Designing an antibody Fv against the antitoxin HigA-2

This site on HigA-2, an antitoxin from Vibrio cholerae serotype O1, poses a problem of mixed chemistry. Its helices and loops put hydrophobic side chains alongside glutamates, histidines and an arginine, so a binder has to cover nonpolar surface while leaving the polar groups either partnered or in water.

The target sequence is: MSNRDLFAELSSALVEAKQHSEGKLTLKTHHVNDVGELNISPDEIVSIREQFNMSRGVFARLLHTSSRTLENWEQGRSVPNGQAVTLLKLVQRHPETLSHIAEL

The starting Fv is: VH: EVQLVQSGAEVKKPGESLKISCKGSGYRFELLGIGWVRQMPGKGLEWMGDIDIYNSKTTYSEKFKVQVTISADKSISTAYLQWSSLKASDTAMYYCARIFLVSALPGGRAYGYWGQGTLVTVSS VL: DIVMTQTPLSLSVTPGQPASISCRSSQSLVDSNGNTVLHWYLQKPGQSPQLLIYKVSNRASGVPDRFSGSGSGTDFTLKISRVEAEDVGVYYCSQRLQGLATFGQGTKVEIK

Computed backbone of the complex, before any changes:
């Protein structure tokens, strides 16, 4: 129950943040639009995975993404969406989250 | 729900081989490791080692490194603990336990779920 | 090899009274990320061990808030604010700072 509640809350927060951002792209006074937006560098993504001593294959499967997508993020060839950034930051700050994700 | 179900109790003689099992369910088995813990009658817990299922990478306690083999078959969500030649001193309860990641570093592994135990009795 | 020493090895407690268990490690349990990787397990009579506290003070899922952990470096304490009948069992501290786990000897808690 608690694992599903956490994932649902994260998913809902990501959707709400995305909708909010899209609705306000045209206004010059949107310092409010950046509140709660997260970013993550390729080096940070590699650091998180390597601290867990995980291959790209394992880490990607835990995050419900492909090894190719994760590689592109780590090499800077693409940028994770806001939902993925939120998840990566959560895993970084609360490592036990990965164990809970494996239970989904 | 997460469950680890171990194989049944064993009565063996010295010199015999044995392979006991631990089947995991309720999570993606290949993504989290399994450890093995021995408890001799009336004694405390002793860590034997663990396995990273996805990579089949094992880490052993120095005490148990040459005495047992830890393995897994991810296609059937099962980890194993195996002896090639049992001794009377191997009489104990053996628990499997699933890794719970509490820190990124290797020291950040705790055991969040435990099997029911497998009693192994070795007597002549 | 990191030795974990628990005191006392046995503890008899009147129901409703507090209990305190000490665990000392032979070296610091602080890892290179600043995490202190000291965990507590409870083995109730006839049952498998269960994770009680992780990283010194974090309660595992379903663990009542009467359990609390504290400490740093090499000295750690598990406290039960009011012992109940269901708290009977053997408590173990554990670490695996260098990837190799060790357990303390265990502290048997009984109701008198």
């Amino acid at each position: 129950m608690s694992n599903r509640d956490l994932f649902a809350e994260l998913s809902s927060a990501l959707v709400e943040a995305k909708q909010h951002s899209e609705g306000k792209l045209t206004l010059k006074t949107h310092h409010v639009n950046d509140v709660g937006e997260l970013n993550i560098s390729p080096d940070e993504i590699v650091s998180i995975r390597e601290q867990f001593n995980m291959s790209r294959g394992v880490f990607a499967r835990l995050l419900h993404t492909s090894s190719r997508t994760l590689e592109n993020w780590e090499q800077g060839r693409s940028v994770p969406n806001g939902q993925a950034v939120t998840l990566l930051k959560l895993v970084q700050r609360h490592p036990e989250t990965l164990s809970h994700i494996a239970e989904l | 729900e997460v469950q680890l179900v171990q194989s049944g109790a064993e009565v063996k003689k010295p010199g015999e081989s044995l392979k006991i099992s631990c089947k995991g369910s309720g999570y993606r088995f290949e993504l989290l490791g399994i450890g093995w813990v021995r408890q001799m009658p009336g004694k405390g817990l002793e860590w034997m080692g663990d396995i990273d299922i996805y990579n089949s990478k094992t880490t052993y306690s120095e005490k148990f490194k040459v005495q047992v083999t830890i393995s897994a078959d991810k296609s059937i969500s099962t980890a194993y603990l195996q002896w090639s030649s049992l001794k009377a001193s191997d009489t104990a309860m053996y628990y499997c336990a699933r890794i719970f990641l509490v820190s990124a570093l290797p020291g950040g592994r705790a055991y969040g779920y435990w099997g029911q135990g497998t009693l192994v009795t070795v007597s002549s | 090899d990191i030795v974990m020493t628990q005191t006392p090895l046995s503890l008899s407690v009147t129901p409703g009274q507090p209990a305190s268990i000490s665990c000392r490690s032979s070296q610091s349990l602080v890892d290179s990320n600043g995490n202190t990787v000291l965990h507590w397990y409870l083995q109730k009579p006839g049952q498998s061990p269960q994770l009680l506290i992780y990283k010194v003070s974090n309660r595992a899922s379903g663990v009542p808030d009467r359990f609390s952990g504290s400490g740093s470096g090499t000295d750690f304490t598990l406290k039960i604010s009011r012992v109940e009948a269901e708290d009977v069992g053997v408590y173990y501290c554990s670490q695996r700072l260098q990837g190799l786990a060790t357990f303390g000897q265990g502290t048997k808690v009984e109701i008198k």

All structures and effects described here come from computation, and none was measured in an experiment. Binder residues carry H: or L: for the heavy or light chain, target residues have no prefix, and numbering runs sequentially along each chain.

At the start, the heavy chain makes the contacts. In CDR-H1, H:Arg28 hydrogen-bonds to His64 and the target backbone, H:Leu31 rests on Val58 and Leu62, and H:Leu32 lies against Ser99 and Ala102. H:Tyr54 of CDR-H2 meets Val58, while CDR-H3 stretches from Glu103 to Phe52.

Trial 1, H:G26K/R98T/F100Q, leaves predicted binding about unchanged. In CDR-H3, threonine gives up the salt bridge from H:Arg98 to Glu103, while glutamine trades the ring's contacts with Glu96, Ser99 and His100 for hydrogen bonds to Ser99 and Glu103. The CDR-H1 lysine only grazes the target. The new bonds may offset the losses, and the starting design is kept.

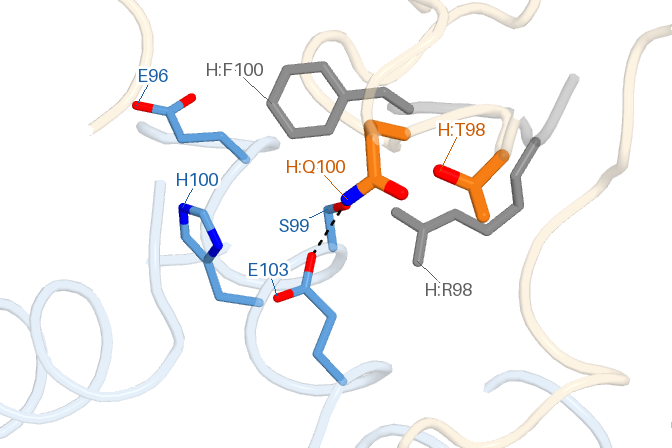
H:F100Q and H:R98T beside Glu96, Ser99, His100 and Glu103, with old side chains gray, new ones orange and target residues blue. In every panel, a dashed line is a polar contact in that particular model; some don't hold up in repeat predictions, and the text doesn't count them.

Trial 2, H:Y54W/A104M, gives a slight predicted gain and becomes the best design so far. Tryptophan keeps the Val58 contact and adds Met54 and a hydrogen bond to the Asn53 backbone. In CDR-H3, methionine loses alanine's backbone bond with Phe52 but reaches beyond Gln51 and Phe52 to Ile48 and Pro95. A long, flexible side chain plausibly suits that largely nonpolar patch, though this trial cannot divide the credit.

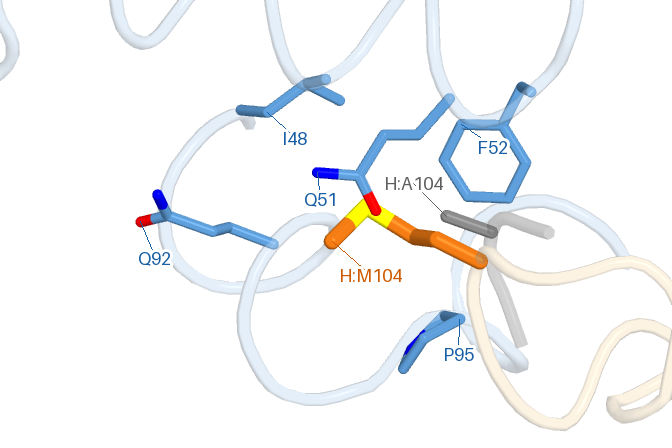
H:A104M with Ile48, Gln51, Phe52, Gln92 and Pro95.

Trial 3, H:R28F/W54Q, is a probable loss in predicted binding and is set aside. Phenylalanine lies against Val58, Arg61 and Ala102, but cannot replace arginine's hydrogen bonds to His64 and the backbone of Arg61, Leu62 and Ile101. The salt bridge from H:Glu30 to Arg61 also goes. Since glutamine preserves the tryptophan's contacts, I suspect the missing arginine.

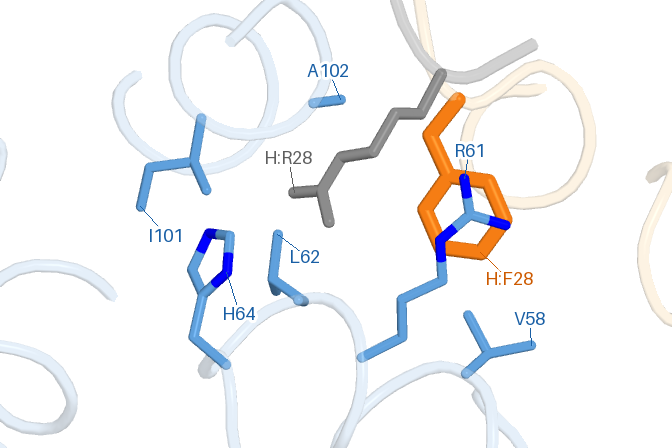
H:R28F with Val58, Arg61, Leu62, His64, Ile101 and Ala102.

Trial 4, H:L32W/W54M, is predicted to bind far worse and is dropped. The complex has no reliable modelled arrangement, so there are no new contacts to read. An indole may be too large where H:Leu32 meets Ser99 and Ala102, but the methionine could also contribute.

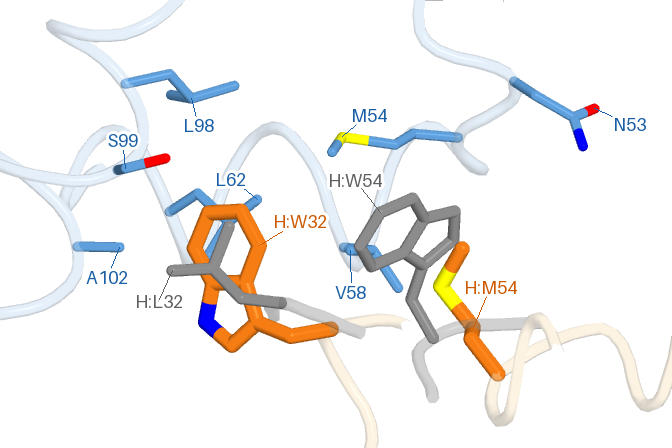
H:W54M and H:L32W with Asn53, Met54, Val58, Leu62, Leu98, Ser99 and Ala102.

Trial 5, H:F100Y, makes no appreciable difference to predicted binding. The ring still covers Glu96, Ser99 and His100, and new hydrogen bonds join it to His100 and L:Tyr54 to Glu96. Such bonds may only repay the cost of displacing water. Phenylalanine stays.

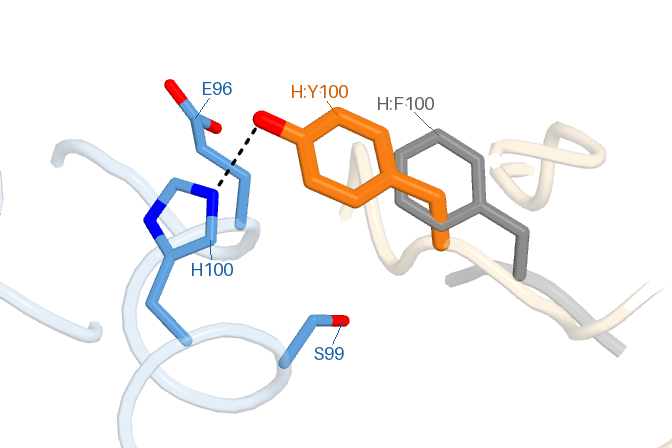
H:F100Y with Glu96, Ser99 and His100.

In trial 6, H:W54G, predicted binding is improved, making this the best design so far. Glycine gives up the contacts with Asn53 and Met54 and hardly reaches Val58. Over in CDR-H3, H:Leu105 now meets Gln51 and H:Arg109 bonds to the Phe52 backbone. Perhaps the indole, despite its contacts, kept the neighbouring loop from settling.

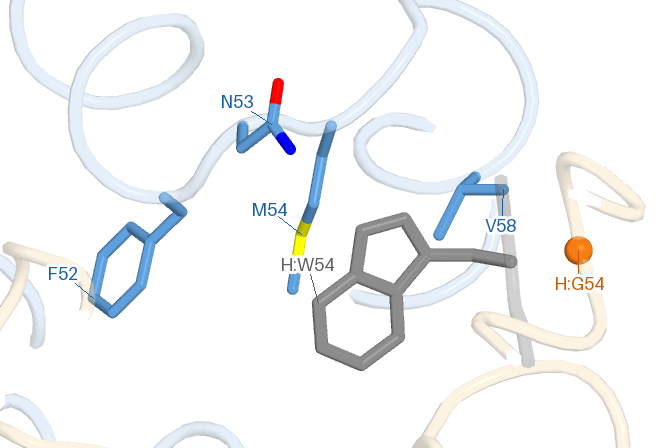
H:W54G with Phe52, Asn53, Met54 and Val58.

Trial 7, H:Y27L/K57E/L105N, probably reduces predicted binding and is not kept. In CDR-H1, leucine touches Asn3 where tyrosine lay against Glu103. The CDR-H2 glutamate gains a hydrogen bond to Asn53, and the CDR-H3 asparagine nearly lets go of Gln51. The H:Arg98 salt bridge and the backbone bond between H:Arg28 and Ala102 also disappear. That suggests a looser hold on the target's C-terminal end, with no single mutation to blame.

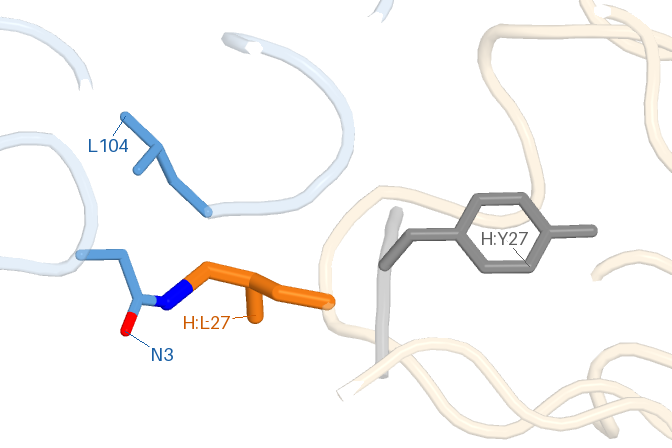
H:Y27L with Asn3 and Leu104, the old binder laid onto the new pose.

Trial 8, H:N55K/F100L/L101Y, is predicted to bind about as well as the best design so far, which stands. The CDR-H2 lysine bonds to Asn53 and lies along Met54 and Ser55, replacing a hydrogen bond to Ser55. H:Leu100 loses nearly all the ring's contacts, and H:Tyr101 exchanges Leu98 for Met54 while keeping Phe52 and its backbone bonds. These effects may cancel, or each may be small.

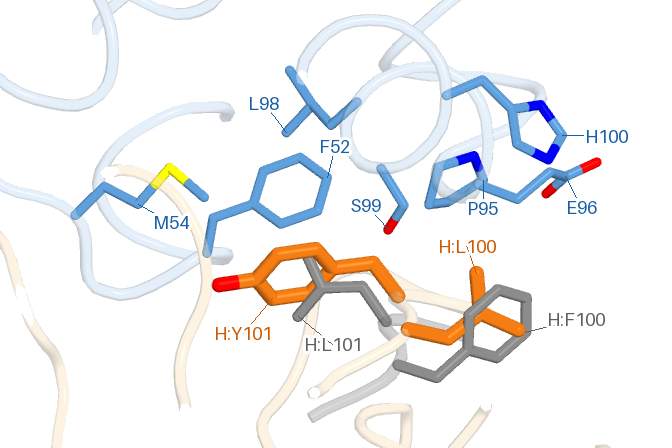
H:L101Y and H:F100L with Phe52, Met54, Pro95, Glu96, Leu98, Ser99 and His100.

Trial 9, H:G54Y, leaves predicted binding essentially level. The restored tyrosine covers Met54 and Val58 and bonds to the Phe52 backbone, but the H:Leu105 and H:Arg109 contacts that came with glycine are lost. This looks like an even exchange, so a ring as such seems acceptable here. Glycine is retained.

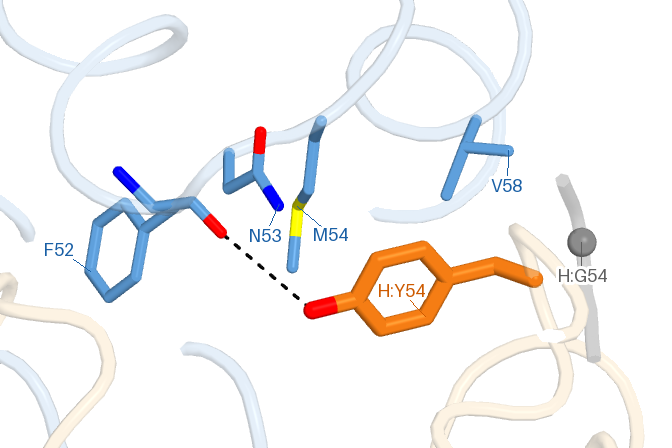
H:G54Y with Phe52, Asn53, Met54 and Val58.

Trial 10, H:G54Y/M104A with L:D31A, brings a predicted loss and is discarded. Methionine had spanned Ile48, Gln51, Phe52, Gln92 and Pro95, whereas alanine reaches only Phe52. The tyrosine now sits by Gly57, Val58 and Arg61, and the CDR-L1 position has no lasting target contact in either form. Because H:G54Y alone was neutral, uncovering the methionine's patch is the likeliest cause, although the light-chain mutation is not excluded.

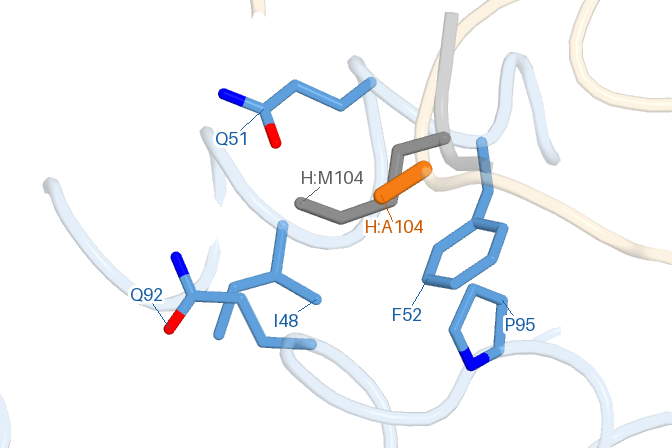
H:M104A with Ile48, Gln51, Phe52, Gln92 and Pro95.

Trial 11, H:G54Y/L101I with L:A101P, is predicted to bind better and becomes the best design so far. Isoleucine holds Phe52 and Leu98 and adds Pro95, keeping the backbone bond to Ser99 but losing the one with Glu96. Tyrosine lies across Gly57, Val58 and Arg61, and H:Pro106 picks up Asn53. Isoleucine's branching may fit this hydrophobic surface more closely. The CDR-L3 proline makes no steady contact but could act through loop shape, so the gain belongs to the set.

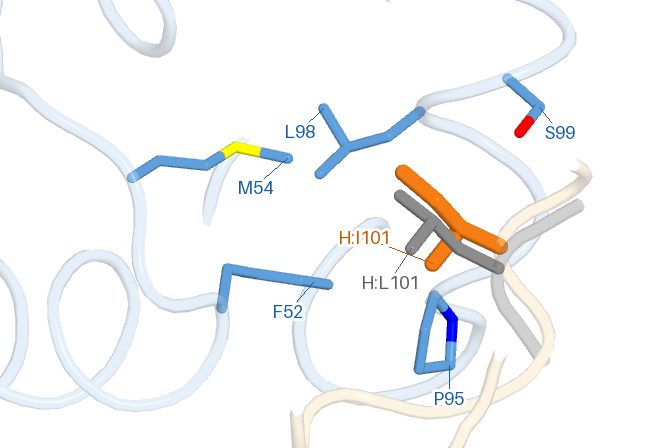
H:L101I with Phe52, Met54, Pro95, Leu98 and Ser99.

Trial 12, H:L32Y, produces a large predicted loss, and leucine stays. No dependable bound structure emerges, and this time the CDR-H1 mutation is isolated. Together with trial 4, it suggests that the space against Ser99 and Ala102 cannot take a large aromatic side chain.

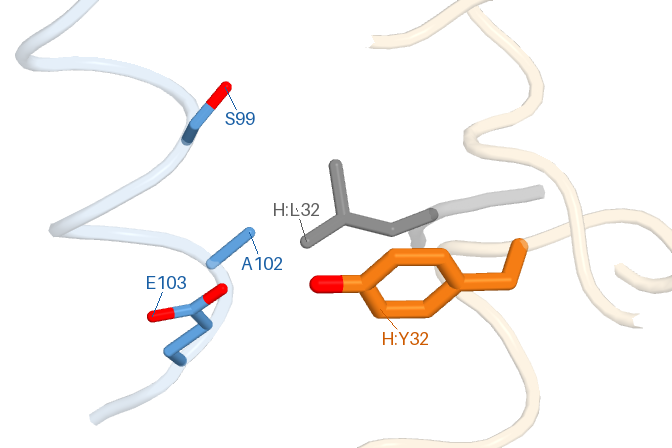
H:L32Y with Ser99, Ala102 and Glu103.

With trial 13, H:F100L, predicted binding is about unchanged, and the mutation is not adopted. Leucine merely brushes Ser99, where phenylalanine also covered Glu96 and His100. Contacts shift elsewhere and may compensate, but with glutamine and tyrosine also appearing in neutral trials, the ring seems to contribute little.

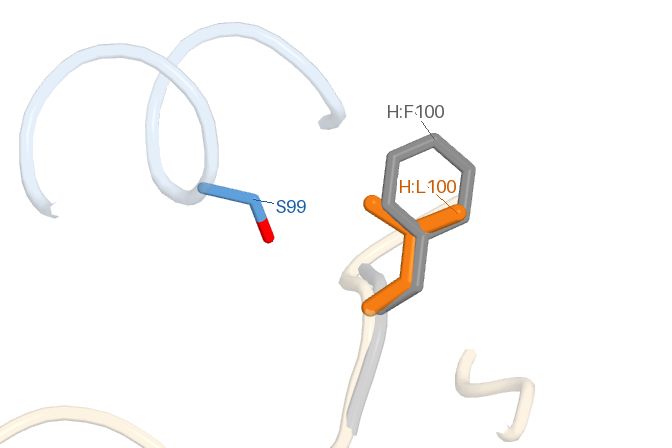
H:F100L with Ser99, the old binder laid onto the new pose.

Trial 14, H:L32F, is predicted to bind worse and is rejected. Phenylalanine keeps Ser99 and Ala102 and even reaches Leu62, but H:Val2 and H:Tyr27 come away from Glu103, and H:Arg28 no longer rests against His64. The ring may wedge its neighbours off the target. The penalty is milder than for tyrosine, perhaps because there is no hydroxyl to accommodate.

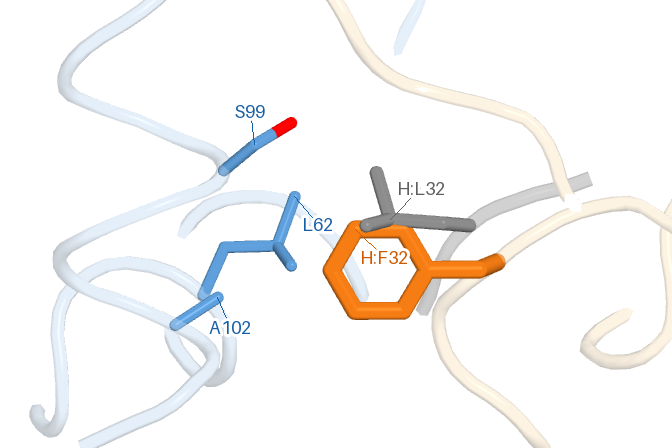
H:L32F with Leu62, Ser99 and Ala102.

Trial 15, H:I101Y, reduces predicted binding, so isoleucine remains. Tyrosine keeps Phe52 and Leu98 and spreads onto Met54 and Ser99, but loses Pro95. H:Leu32 also leaves Ser99, H:Met104 leaves Gln92, and the H:Glu30 salt bridge breaks, suggesting that the ring disturbs the surrounding fit. Its apparent tolerance in trial 8 was against leucine and alongside other mutations.

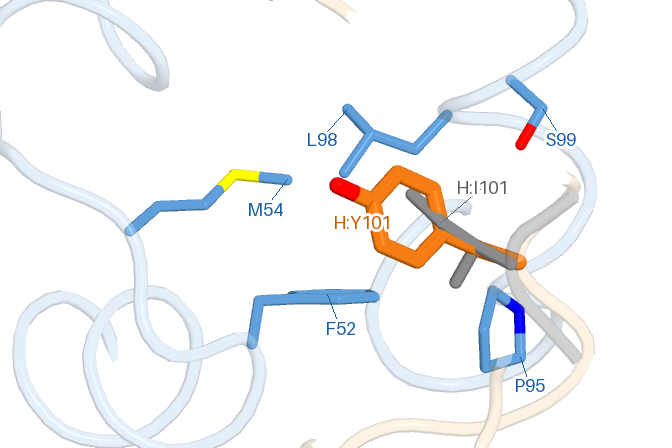
H:I101Y with Phe52, Met54, Pro95, Leu98 and Ser99, the old binder laid onto the new pose.

The best design overall comes from trial 11: VH: EVQLVQSGAEVKKPGESLKISCKGSGYRFELLGIGWVRQMPGKGLEWMGDIDIYNSKTTYSEKFKVQVTISADKSISTAYLQWSSLKASDTAMYYCARIFIVSMLPGGRAYGYWGQGTLVTVSS VL: DIVMTQTPLSLSVTPGQPASISCRSSQSLVDSNGNTVLHWYLQKPGQSPQLLIYKVSNRASGVPDRFSGSGSGTDFTLKISRVEAEDVGVYYCSQRLQGLPTFGQGTKVEIK

It differs from the start by H:L101I/A104M and L:A101P, with H:Tyr54 back in place. It is predicted to bind far better than the starting Fv, with moderate confidence in the modelled interface.

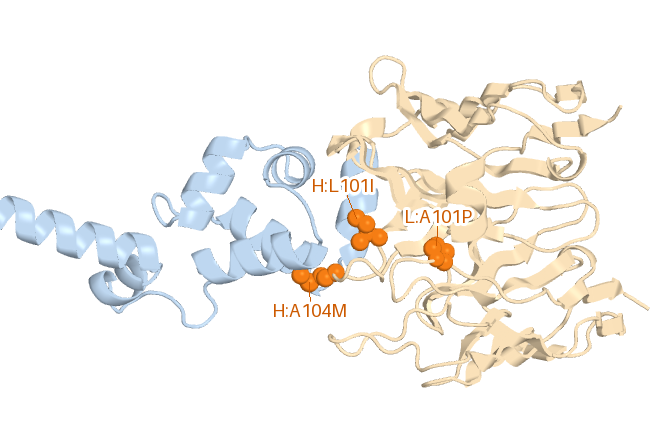
The final complex, with the target pale blue, the binder pale orange and side chains that differ from the start as orange spheres.

For this target, the predictions favor aliphatic side chains shaped to the surface around Phe52 and Pro95: a long methionine at H:104, reaching Ile48, and a compact isoleucine at H:101, against Leu98. Both arrived with other mutations, so their separate contributions are inferred. The clearest preference is for leucine at H:32, against Ser99 and Ala102. Arginine at H:28 is probably worth keeping to donate hydrogen bonds to the target backbone, as are the contacts around Glu103. There is more freedom at H:100, which accepts phenylalanine, tyrosine or leucine, and at H:54, which accepts glycine or tyrosine. The predictions argue against aromatic rings at H:32, tyrosine in place of isoleucine at H:101, tryptophan at H:54 and, less directly, shortening H:104 to alanine.